The target is a Myb/SANT-like domain-containing protein from Sesamum alatum.

Target sequence: MTRSNPSPHAKAVTNVCWKYVPKPAISPPIQQKHLYTPIWTSAHDQCFIDALWDKAMAGCSDVDSFNNIEAIKYATTVVNLVMKEAFTVDANCDRYNKLRERYKTFSYLISQPEIHWDRWGNTMHAPTEFWQLMFERFPLVKAYEHFGELNYTALRAIFEGCVPHGARPSRRGCNNEVIDVDAIVELSSGSDDN

Starting minibinder sequence: MSYDDLSPEEQEEYDEEVRRDIEAVIDYIDRVRAAGRASGDMSQEDLDELLSFKEQLEDLRDGGFDEEGIARIYNVIYNAYDFIAQ

A model of the two together, with the target as the first chain:
């Protein structure tokens, strides 16, 4: 007798079926060119981020520590297994740092008064002159000229702490990194409600 | 790094990726509409709105690509996804 796991999804077919239609993983070519490579596609990225997020959520029982290296080791194992790859932990430490840079860049953009982030459509709007200035200073910003960060909620949970209900700043858990999230979201963003 | 800055070969590759995304989303919309109609959980107004997104993508696909058209395509895709998620 085979020991296949029972599939609860096979028995859930009687509910609202259209919500379970698989949604294609769409990556606009302009974001794809700036976020991914032939070796590290959006599927690799999603797998890695999801594993990091799972580890971050599991680590919430230890209030003051999220072990970045342990999380990176776990996520590397998951990506290698799921995507049939052989990435080293060292290579994926670099990917982790790129994700942190991505999170910080997008967080900086949405704090700017010139930026309107339409959260429901996940679209980005700003004057052309603002984009041109930003592209010269921060090349990664080109990824967000039209579309926001698809994984913002997960990245916030990974890099700001374990709070699933949007990012709760963990002022204690950032000894290794710059932890200036309070200063970044300071009162200068007072036009958010308009 | 605008679309107009790409070589003709790079533009063709870009265009093929955009077409692939359009076709995948059209198929997704068709499947969502079929499931919604079969389940009875979608109003005719919702089914018609999904059809409108599909028709917009078909028109944009058939009209050829430039930088503004490509941005509009992905805006339509995300608006459709947002509509379905509600």
């Amino acid at each position: 007798m085979t020991r296949s796991n029972p599939s609860p999804h096979a028995k859930a077919v009687t509910n609202v079926c259209w919500k379970y239609v698989p949604k294609p993983a769409i990556s606009p070519p302009i974001q794809q060119k700036h976020l991914y490579t032939p070796i590290w596609t959006s599927a690799h990225d999603q797998c890695f981020i999801d594993a990091l997020w799972d580890k971050a959520m599991a680590g919430c029982s230890d209030v003051d520590s999220f072990n970045n290296i342990e999380a990176i080791k776990y996520a590397t194992t998951v990506v290698n297994l799921v995507m049939k790859e052989a990435f080293t932990v060292d290579a994926n430490c670099d990917r982790y740092n790129k994700l942190r840079e991505r999170y910080k860049t997008f967080s900086y953009l949405i704090s700017q008064p010139e930026i309107h982030w339409d959260r429901w459509g996940n679209t980005m709007h700003a004057p052309t002159e603002f984009w041109q200035l930003m592209f010269e200073r921060f090349p990664l910003v080109k990824a967000y000229e039209h579309f926001g960060e698809l994984n913002y909620t997960a990245l916030r949970a990974i890099f700001e702490g374990c709070v699933p209900h949007g990012a709760r700043p963990s002022r204690r858990g950032c000894n290794n990194e710059v932890i200036d999230v309070d200063a970044i979201v300071e009162l200068s963003s007072g036009s958010d409600d308009n | 790094m605008s679309y107009d800055d790409l070589s003709p070969e790079e533009q063709e590759e870009y265009d093929e990726e955009v077409r692939r995304d359009i076709e995948a989303v059209i198929d997704y919309i068709d499947r969502v509409r079929a499931a919604g109609r079969a389940s009875g959980d979608m109003s005719q107004e919702d089914l018609d709105e999904l059809l409108s997104f599909k028709e917009q993508l078909e028109d944009l696909r058939d009209g050829g690509f430039d930088e503004e058209g490509i941005a509009r395509i992905y805006n339509v895709i995300y608006n459709a996804y947002d509509f379905i998620a509600q």

All structures and binding effects described here come from computation, not from experiment.

## Step 1: Positions 31 and 86

The starting binder has no reliable placement on the target, so its contacts are unknown. What happens with R to A at position 31, in helix 1, together with Q to V at position 86, at the chain's end?

Prediction: The modelled interaction is essentially unchanged. The placement stays uncertain, and neither substitution is kept.

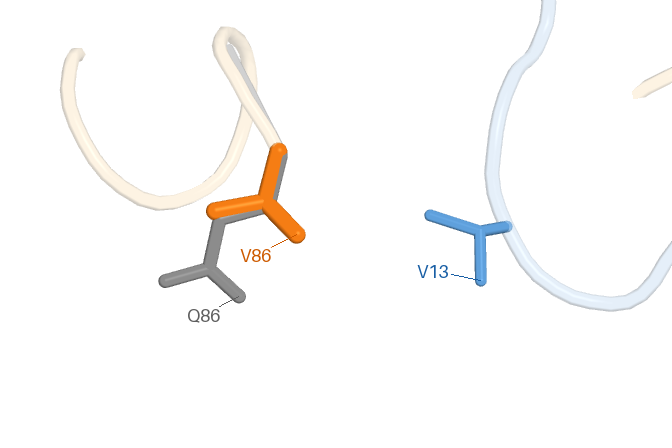
Q to V at binder position 86, shown with target V13, with the old side chain in gray, the new one in orange and the target in blue. Here and below, any dashes link polar atoms that lie close in one sampled model; some don't hold up in repeat predictions, and the text doesn't count them.

## Step 2: Position 14

Binder Y14, in helix 1, likewise has no dependable contacts. What does Y to F at position 14 do?

Prediction: The variant performs about the same in silico. Removing the hydroxyl does not settle the binder onto the target, and the parent sequence stays.

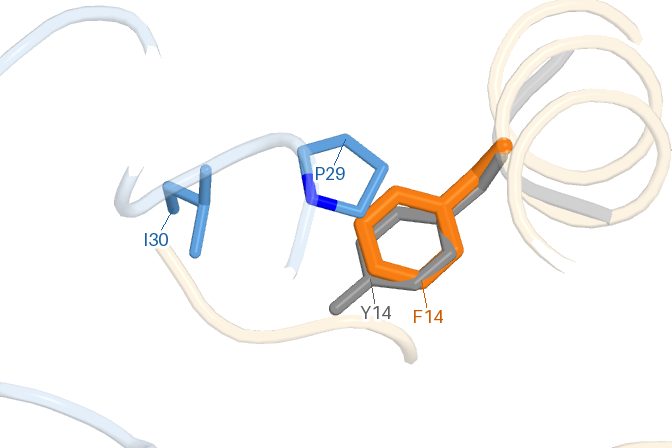
Y to F at binder position 14, shown with target P29 and I30.

## Step 3: Position 14 again

With the partners of binder Y14 still unknown, what about Y to W at position 14?

Prediction: This substitution is predicted to strengthen binding and enters the parent sequence. The binder now has a credible placement, with W14 resting against target P29 and I30. The larger indole probably covers this nonpolar patch better than the single ring of Y or F.

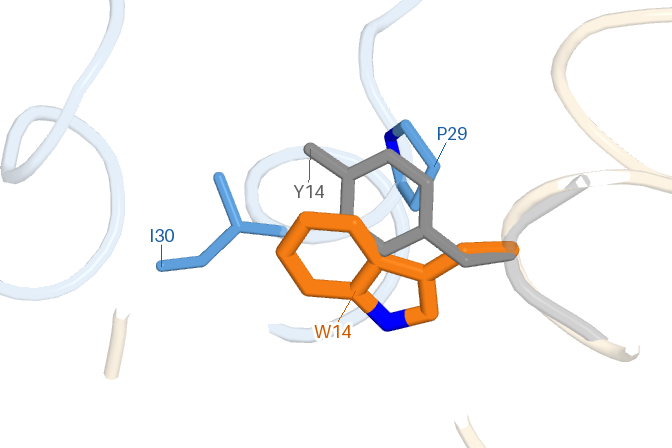
Y to W at binder position 14, shown with target P29 and I30.

## Step 4: Position 21

Binder D21, in helix 1, lies against target I26 and hydrogen-bonds to the backbone of target S27. What follows from D to N at position 21?

Prediction: The modelled interaction gets weaker, and D21 stays. The placement becomes uncertain again. In this parent sequence, the carboxylate may hold the target backbone better than a neutral amide does.

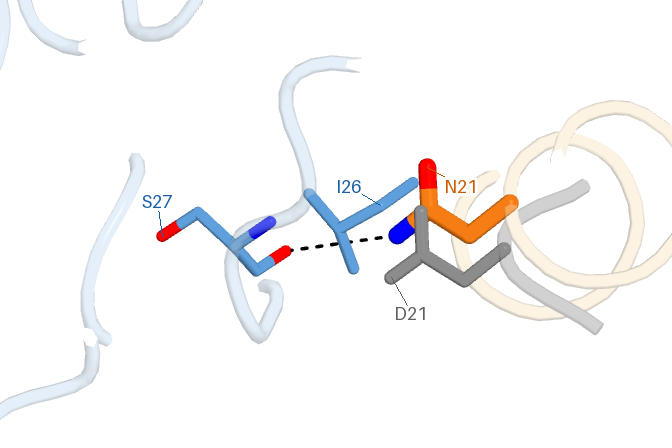
D to N at binder position 21, shown with target I26 and S27.

## Step 5: Position 71

Binder A71, in helix 3, sits against target F147. How does A to Q at position 71 fare?

Prediction: It underperforms in silico and is dropped. The binder shifts, Q71 meets target T123 instead, and binder E67 loses its hydrogen bond to target H146. A small nonpolar side chain seems to let the helix approach F147 closely.

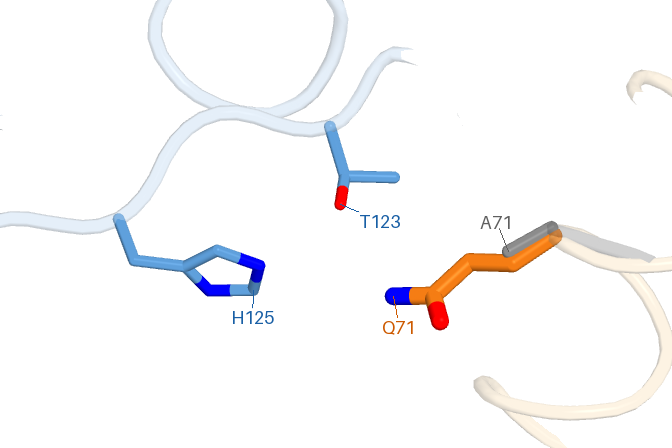
A to Q at binder position 71, shown with target T123 and H125.

## Step 6: Position 25

Binder V25, in helix 1, only grazes target P24 and I26. What is the effect of V to R at position 25?

Prediction: It is predicted to weaken binding sharply, so V25 stays. No reliable placement remains. Although valine makes little contact, a long, charged side chain may fit poorly beside these nonpolar residues.

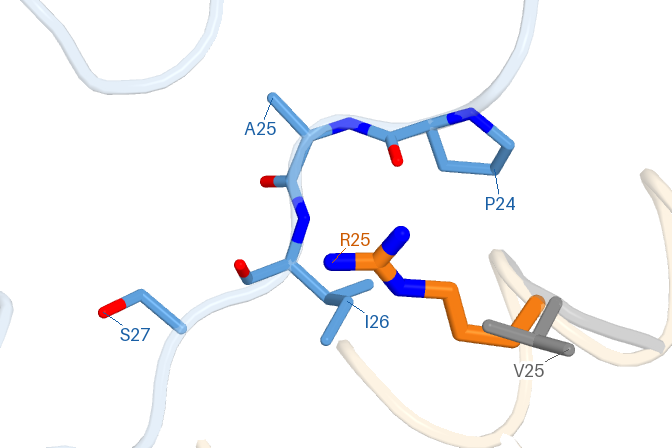
V to R at binder position 25, shown with target P24, A25, I26 and S27.

## Step 7: Position 28

Binder Y28, in helix 1, lies along target V21, P22, K23 and P24. What happens with Y to K at position 28?

Prediction: The modelled interaction gets much weaker, and the substitution is discarded. The binder loses its defined position. Aromatic rings stack well on prolines, and a flexible lysine probably cannot replace that flat surface. It might also repel target K23.

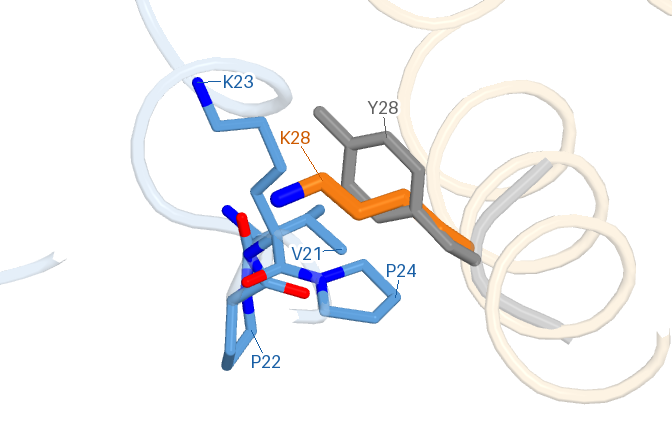
Y to K at binder position 28, shown with target V21, P22, K23 and P24.

## Step 8: Position 74

Binder Y74, in helix 3, contacts target I26, S27 and P28. What does Y to V at position 74 bring?

Prediction: The variant underperforms badly in silico, and Y74 stays. The complex is no longer well defined. Valine is nonpolar but likely too short to reach the target loop, and its branched shape suits a helix less well.

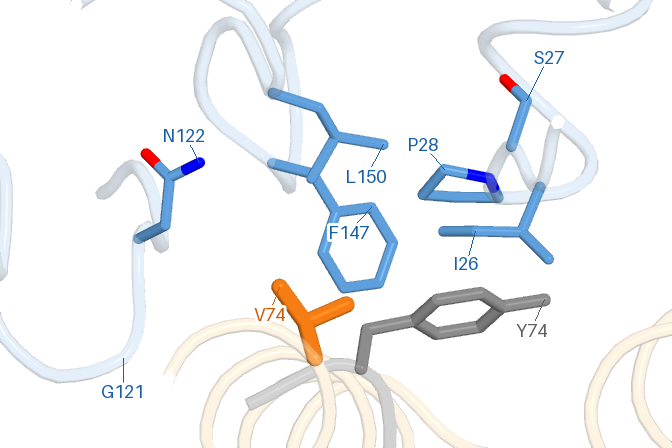
Y to V at binder position 74, shown with target residues including I26, S27, P28 and F147.

## Step 9: Position 70

Binder I70, in helix 3, rests on target F147. How does I to Y at position 70 compare?

Prediction: The substitution is predicted to weaken binding and is not kept. With the placement now uncertain, no new contacts can be assigned. The space beside F147 may be too tight for a ring with a polar tip.

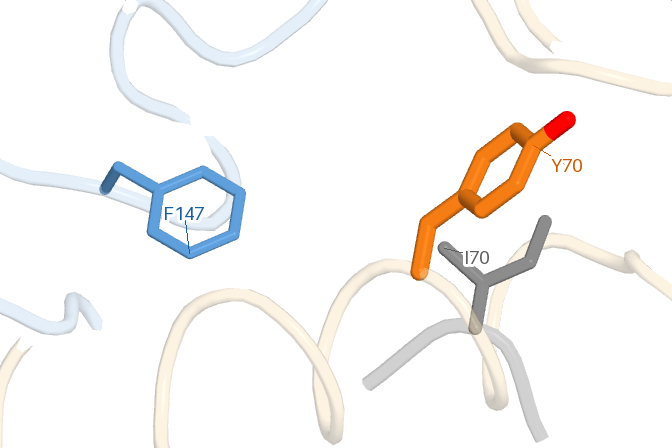
I to Y at binder position 70, shown with target F147.

## Step 10: Positions 21 and 25

Binder D21 touches target I26 and bonds to the S27 backbone, while binder V25 brushes target P24 and I26. What comes of D to L at position 21 with V to E at position 25?

Prediction: The modelled interaction gets far weaker, and both are dropped. The binder has no dependable placement. Leucine cannot hydrogen-bond through its side chain, and glutamate brings charge to a nonpolar spot, but their effects cannot be separated.

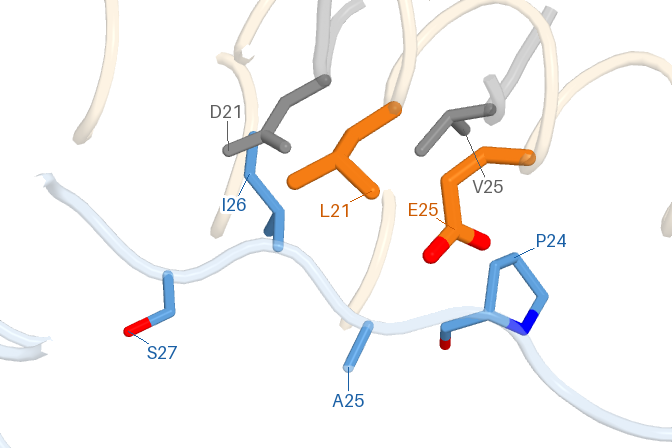
D to L at binder position 21 and V to E at position 25, shown with target P24, A25, I26 and S27.

## Step 11: Positions 26 and 44

Neither binder I26, in helix 1, nor binder Q44, in helix 2, touches the target consistently. What happens with I to K at position 26 and Q to E at position 44?

Prediction: The pair outperforms the parent sequence by a wide margin in silico, and both are carried forward. Neither new residue makes a lasting target contact, but the binder shifts. Its N75 now meets target N122, and its Y78 meets target I26. Binder M1 loses backbone hydrogen bonds to target E145 and H146, and binder E68 approaches the like-charged target D118. The effect appears indirect: the contacts do not explain it, and neither substitution can be credited alone.

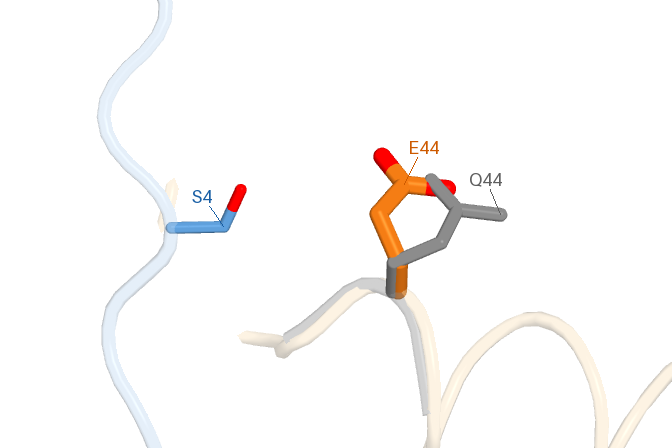
Q to E at binder position 44, shown with target S4.

## Step 12: Position 21 revisited

In the new parent sequence, binder D21 still touches target I26 and hydrogen-bonds to the S27 backbone. What does D to N at position 21 do here?

Prediction: This time the modelled interaction gets stronger, and N21 is kept. It still touches target I26 but gives up the hydrogen bond. Binder Y74, Y78 and Y81 gain contacts with target F147, Q46 and P24, respectively. Binder W14 leaves target I30, binder Y74 leaves target P29, and binder D82 loses its hydrogen bond to target T153.

Releasing the bond to S27 may let the tyrosines settle better in the shifted arrangement. The contrast with step 4 shows that a substitution's effect can depend on the surrounding sequence.

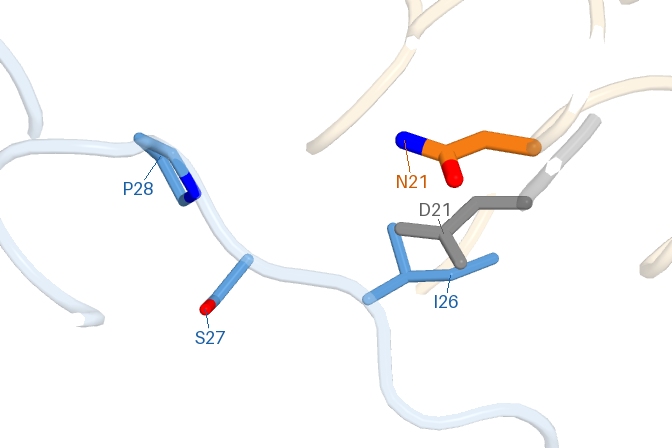
D to N at binder position 21, shown with target I26, S27 and P28.

## Step 13: Position 81

Binder Y81, in helix 3, contacts target K23, P24 and Q46 and hydrogen-bonds to the P24 backbone. What follows from Y to E at position 81?

Prediction: It is predicted to weaken binding greatly, so Y81 stays. E81 touches only target K23. The binder shifts, gaining contacts at target P29 and I30, while its A24, E68 and A71 leave target P24, W120 and F147, respectively. An opposite charge near K23 apparently cannot replace the ring and its hydrogen bond.

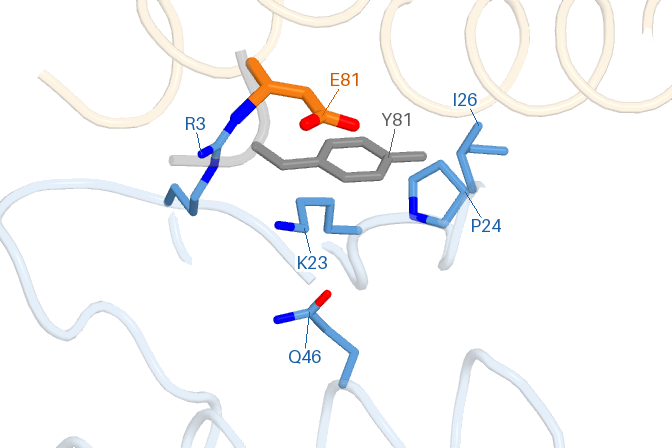
Y to E at binder position 81, shown with target residues including K23, P24, I26 and Q46.

## Step 14: Positions 78 and 81

Binder Y78, in helix 3, hydrogen-bonds to the target I26 backbone and contacts target Q46, L150 and N151. Binder Y81 bonds to the target P24 backbone and touches K23 and Q46. What about Y to L at position 78 with Y to L at position 81?

Prediction: The variant strongly underperforms in silico and is discarded. L78 meets target N122 and L150, while L81 just skims target I26. Both tyrosine hydrogen bonds vanish, and the binder shifts much as in step 13. Nonpolar bulk alone seems insufficient, though the loss cannot be assigned to either position.

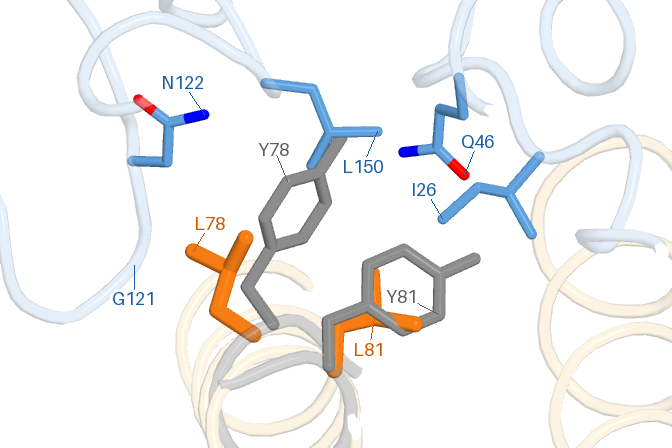
Y to L at binder positions 78 and 81, shown with target residues including I26, Q46, N122 and L150.

## Step 15: Position 39

Binder S39, at the end of helix 1, lightly touches target W18. How does S to V at position 39 fare?

Prediction: The modelled interaction gets much weaker, and S39 stays. V39 contacts target N15. Binder W14 trades target F147 for I30, binder E68 leaves target W120, and binder R72 loses its hydrogen bond to the W120 backbone. A branched side chain may disturb the helix end, with effects that spread across the interface.

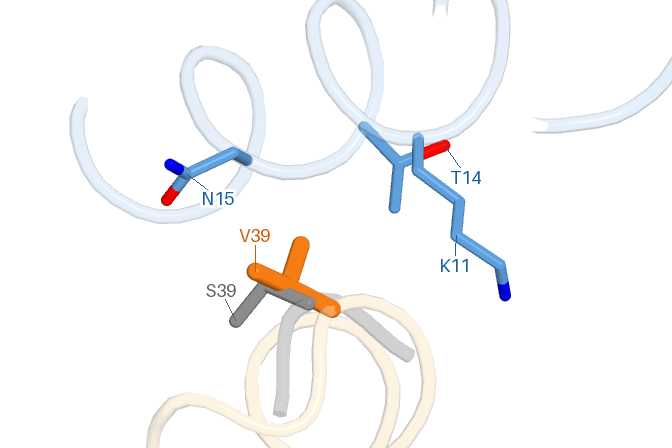
S to V at binder position 39, shown with target K11, T14 and N15.

## Step 16: Position 31

Binder R31, in helix 1, makes only glancing contact with target V21 and P22. What does R to S at position 31 do?

Prediction: Predicted binding is about the same, and the parent sequence stays. S31 has no consistent target contact, which suggests that the arginine contributes little.

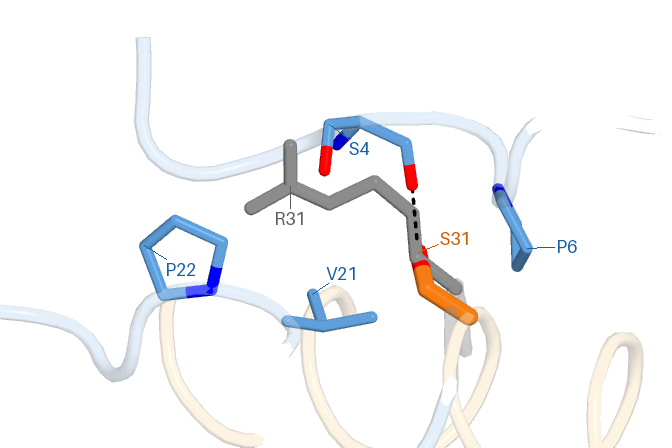
R to S at binder position 31, shown with target S4, P6, V21 and P22.

## Step 17: Position 67

Binder E67, in helix 3, just brushes target H146. What happens with E to F at position 67?

Prediction: The variant underperforms in silico and is not kept. F67 rests against target H146 and F147, but binder E68, Y74 and N75 lose contact with target W120, F147 and G121, respectively. The new ring probably gains its contacts at the expense of the rest of helix 3.

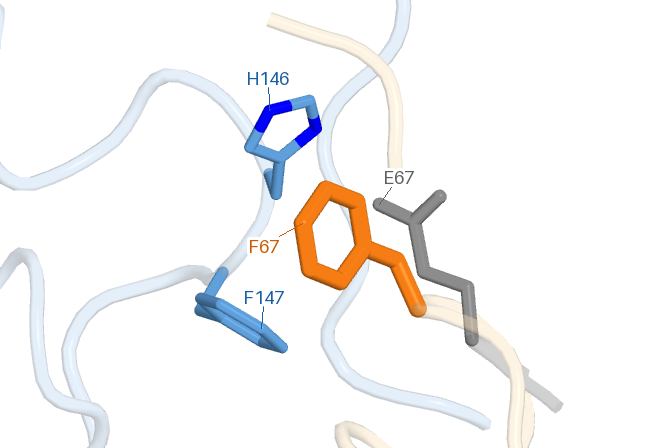
E to F at binder position 67, shown with target H146 and F147.

## The resulting design

The best design comes from step 12 and carries Y to W at position 14, D to N at position 21, I to K at position 26 and Q to E at position 44. It far outperforms the starting sequence in silico, and its interface is modelled with confidence.

Final sequence: MSYDDLSPEEQEEWDEEVRRNIEAVKDYIDRVRAAGRASGDMSEEDLDELLSFKEQLEDLRDGGFDEEGIARIYNVIYNAYDFIAQ

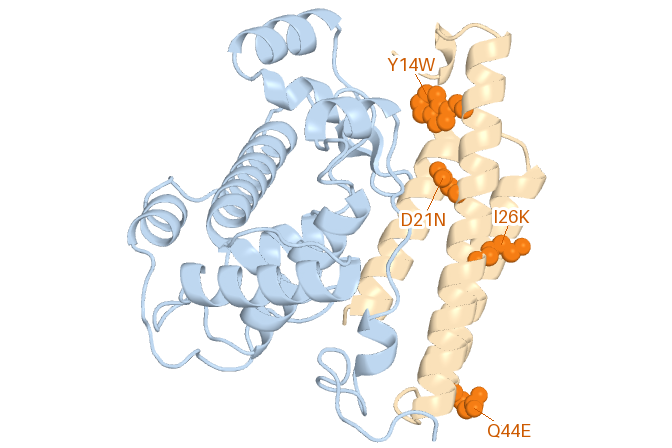
The whole final complex, with the target in pale blue, the binder in pale orange and side chains that differ from the start as orange spheres.

## What this target wants

The predictions favor aromatic side chains on binder helices 1 and 3, set against the target's proline-rich stretch from V21 to P29. Tryptophan at binder position 14 and tyrosine at 74 each link that stretch to target F147, while tyrosine at 28 covers target V21 to P24. Tyrosines at 78 and 81 combine packing with hydrogen bonds to the target backbone.

Other modelled contacts flank this core, though substitutions do not test them. Binder R72 and N75 hydrogen-bond to the backbone around target W120. Binder V32, A35, M42 and I84 gather around target W18, and binder D82, A85 and Q86 meet target W53.

The predictions also favor compact side chains at close approaches: valine at binder position 25, serine at 39 and alanine at 71. Lysine at 26 and glutamate at 44 are favored as a pair, and asparagine at 21 beats aspartate only once they are present. Position 31 tolerates serine. The changes to avoid are shrinking or charging the interface tyrosines, placing arginine at 25, and adding the rings tried at 67 and 70.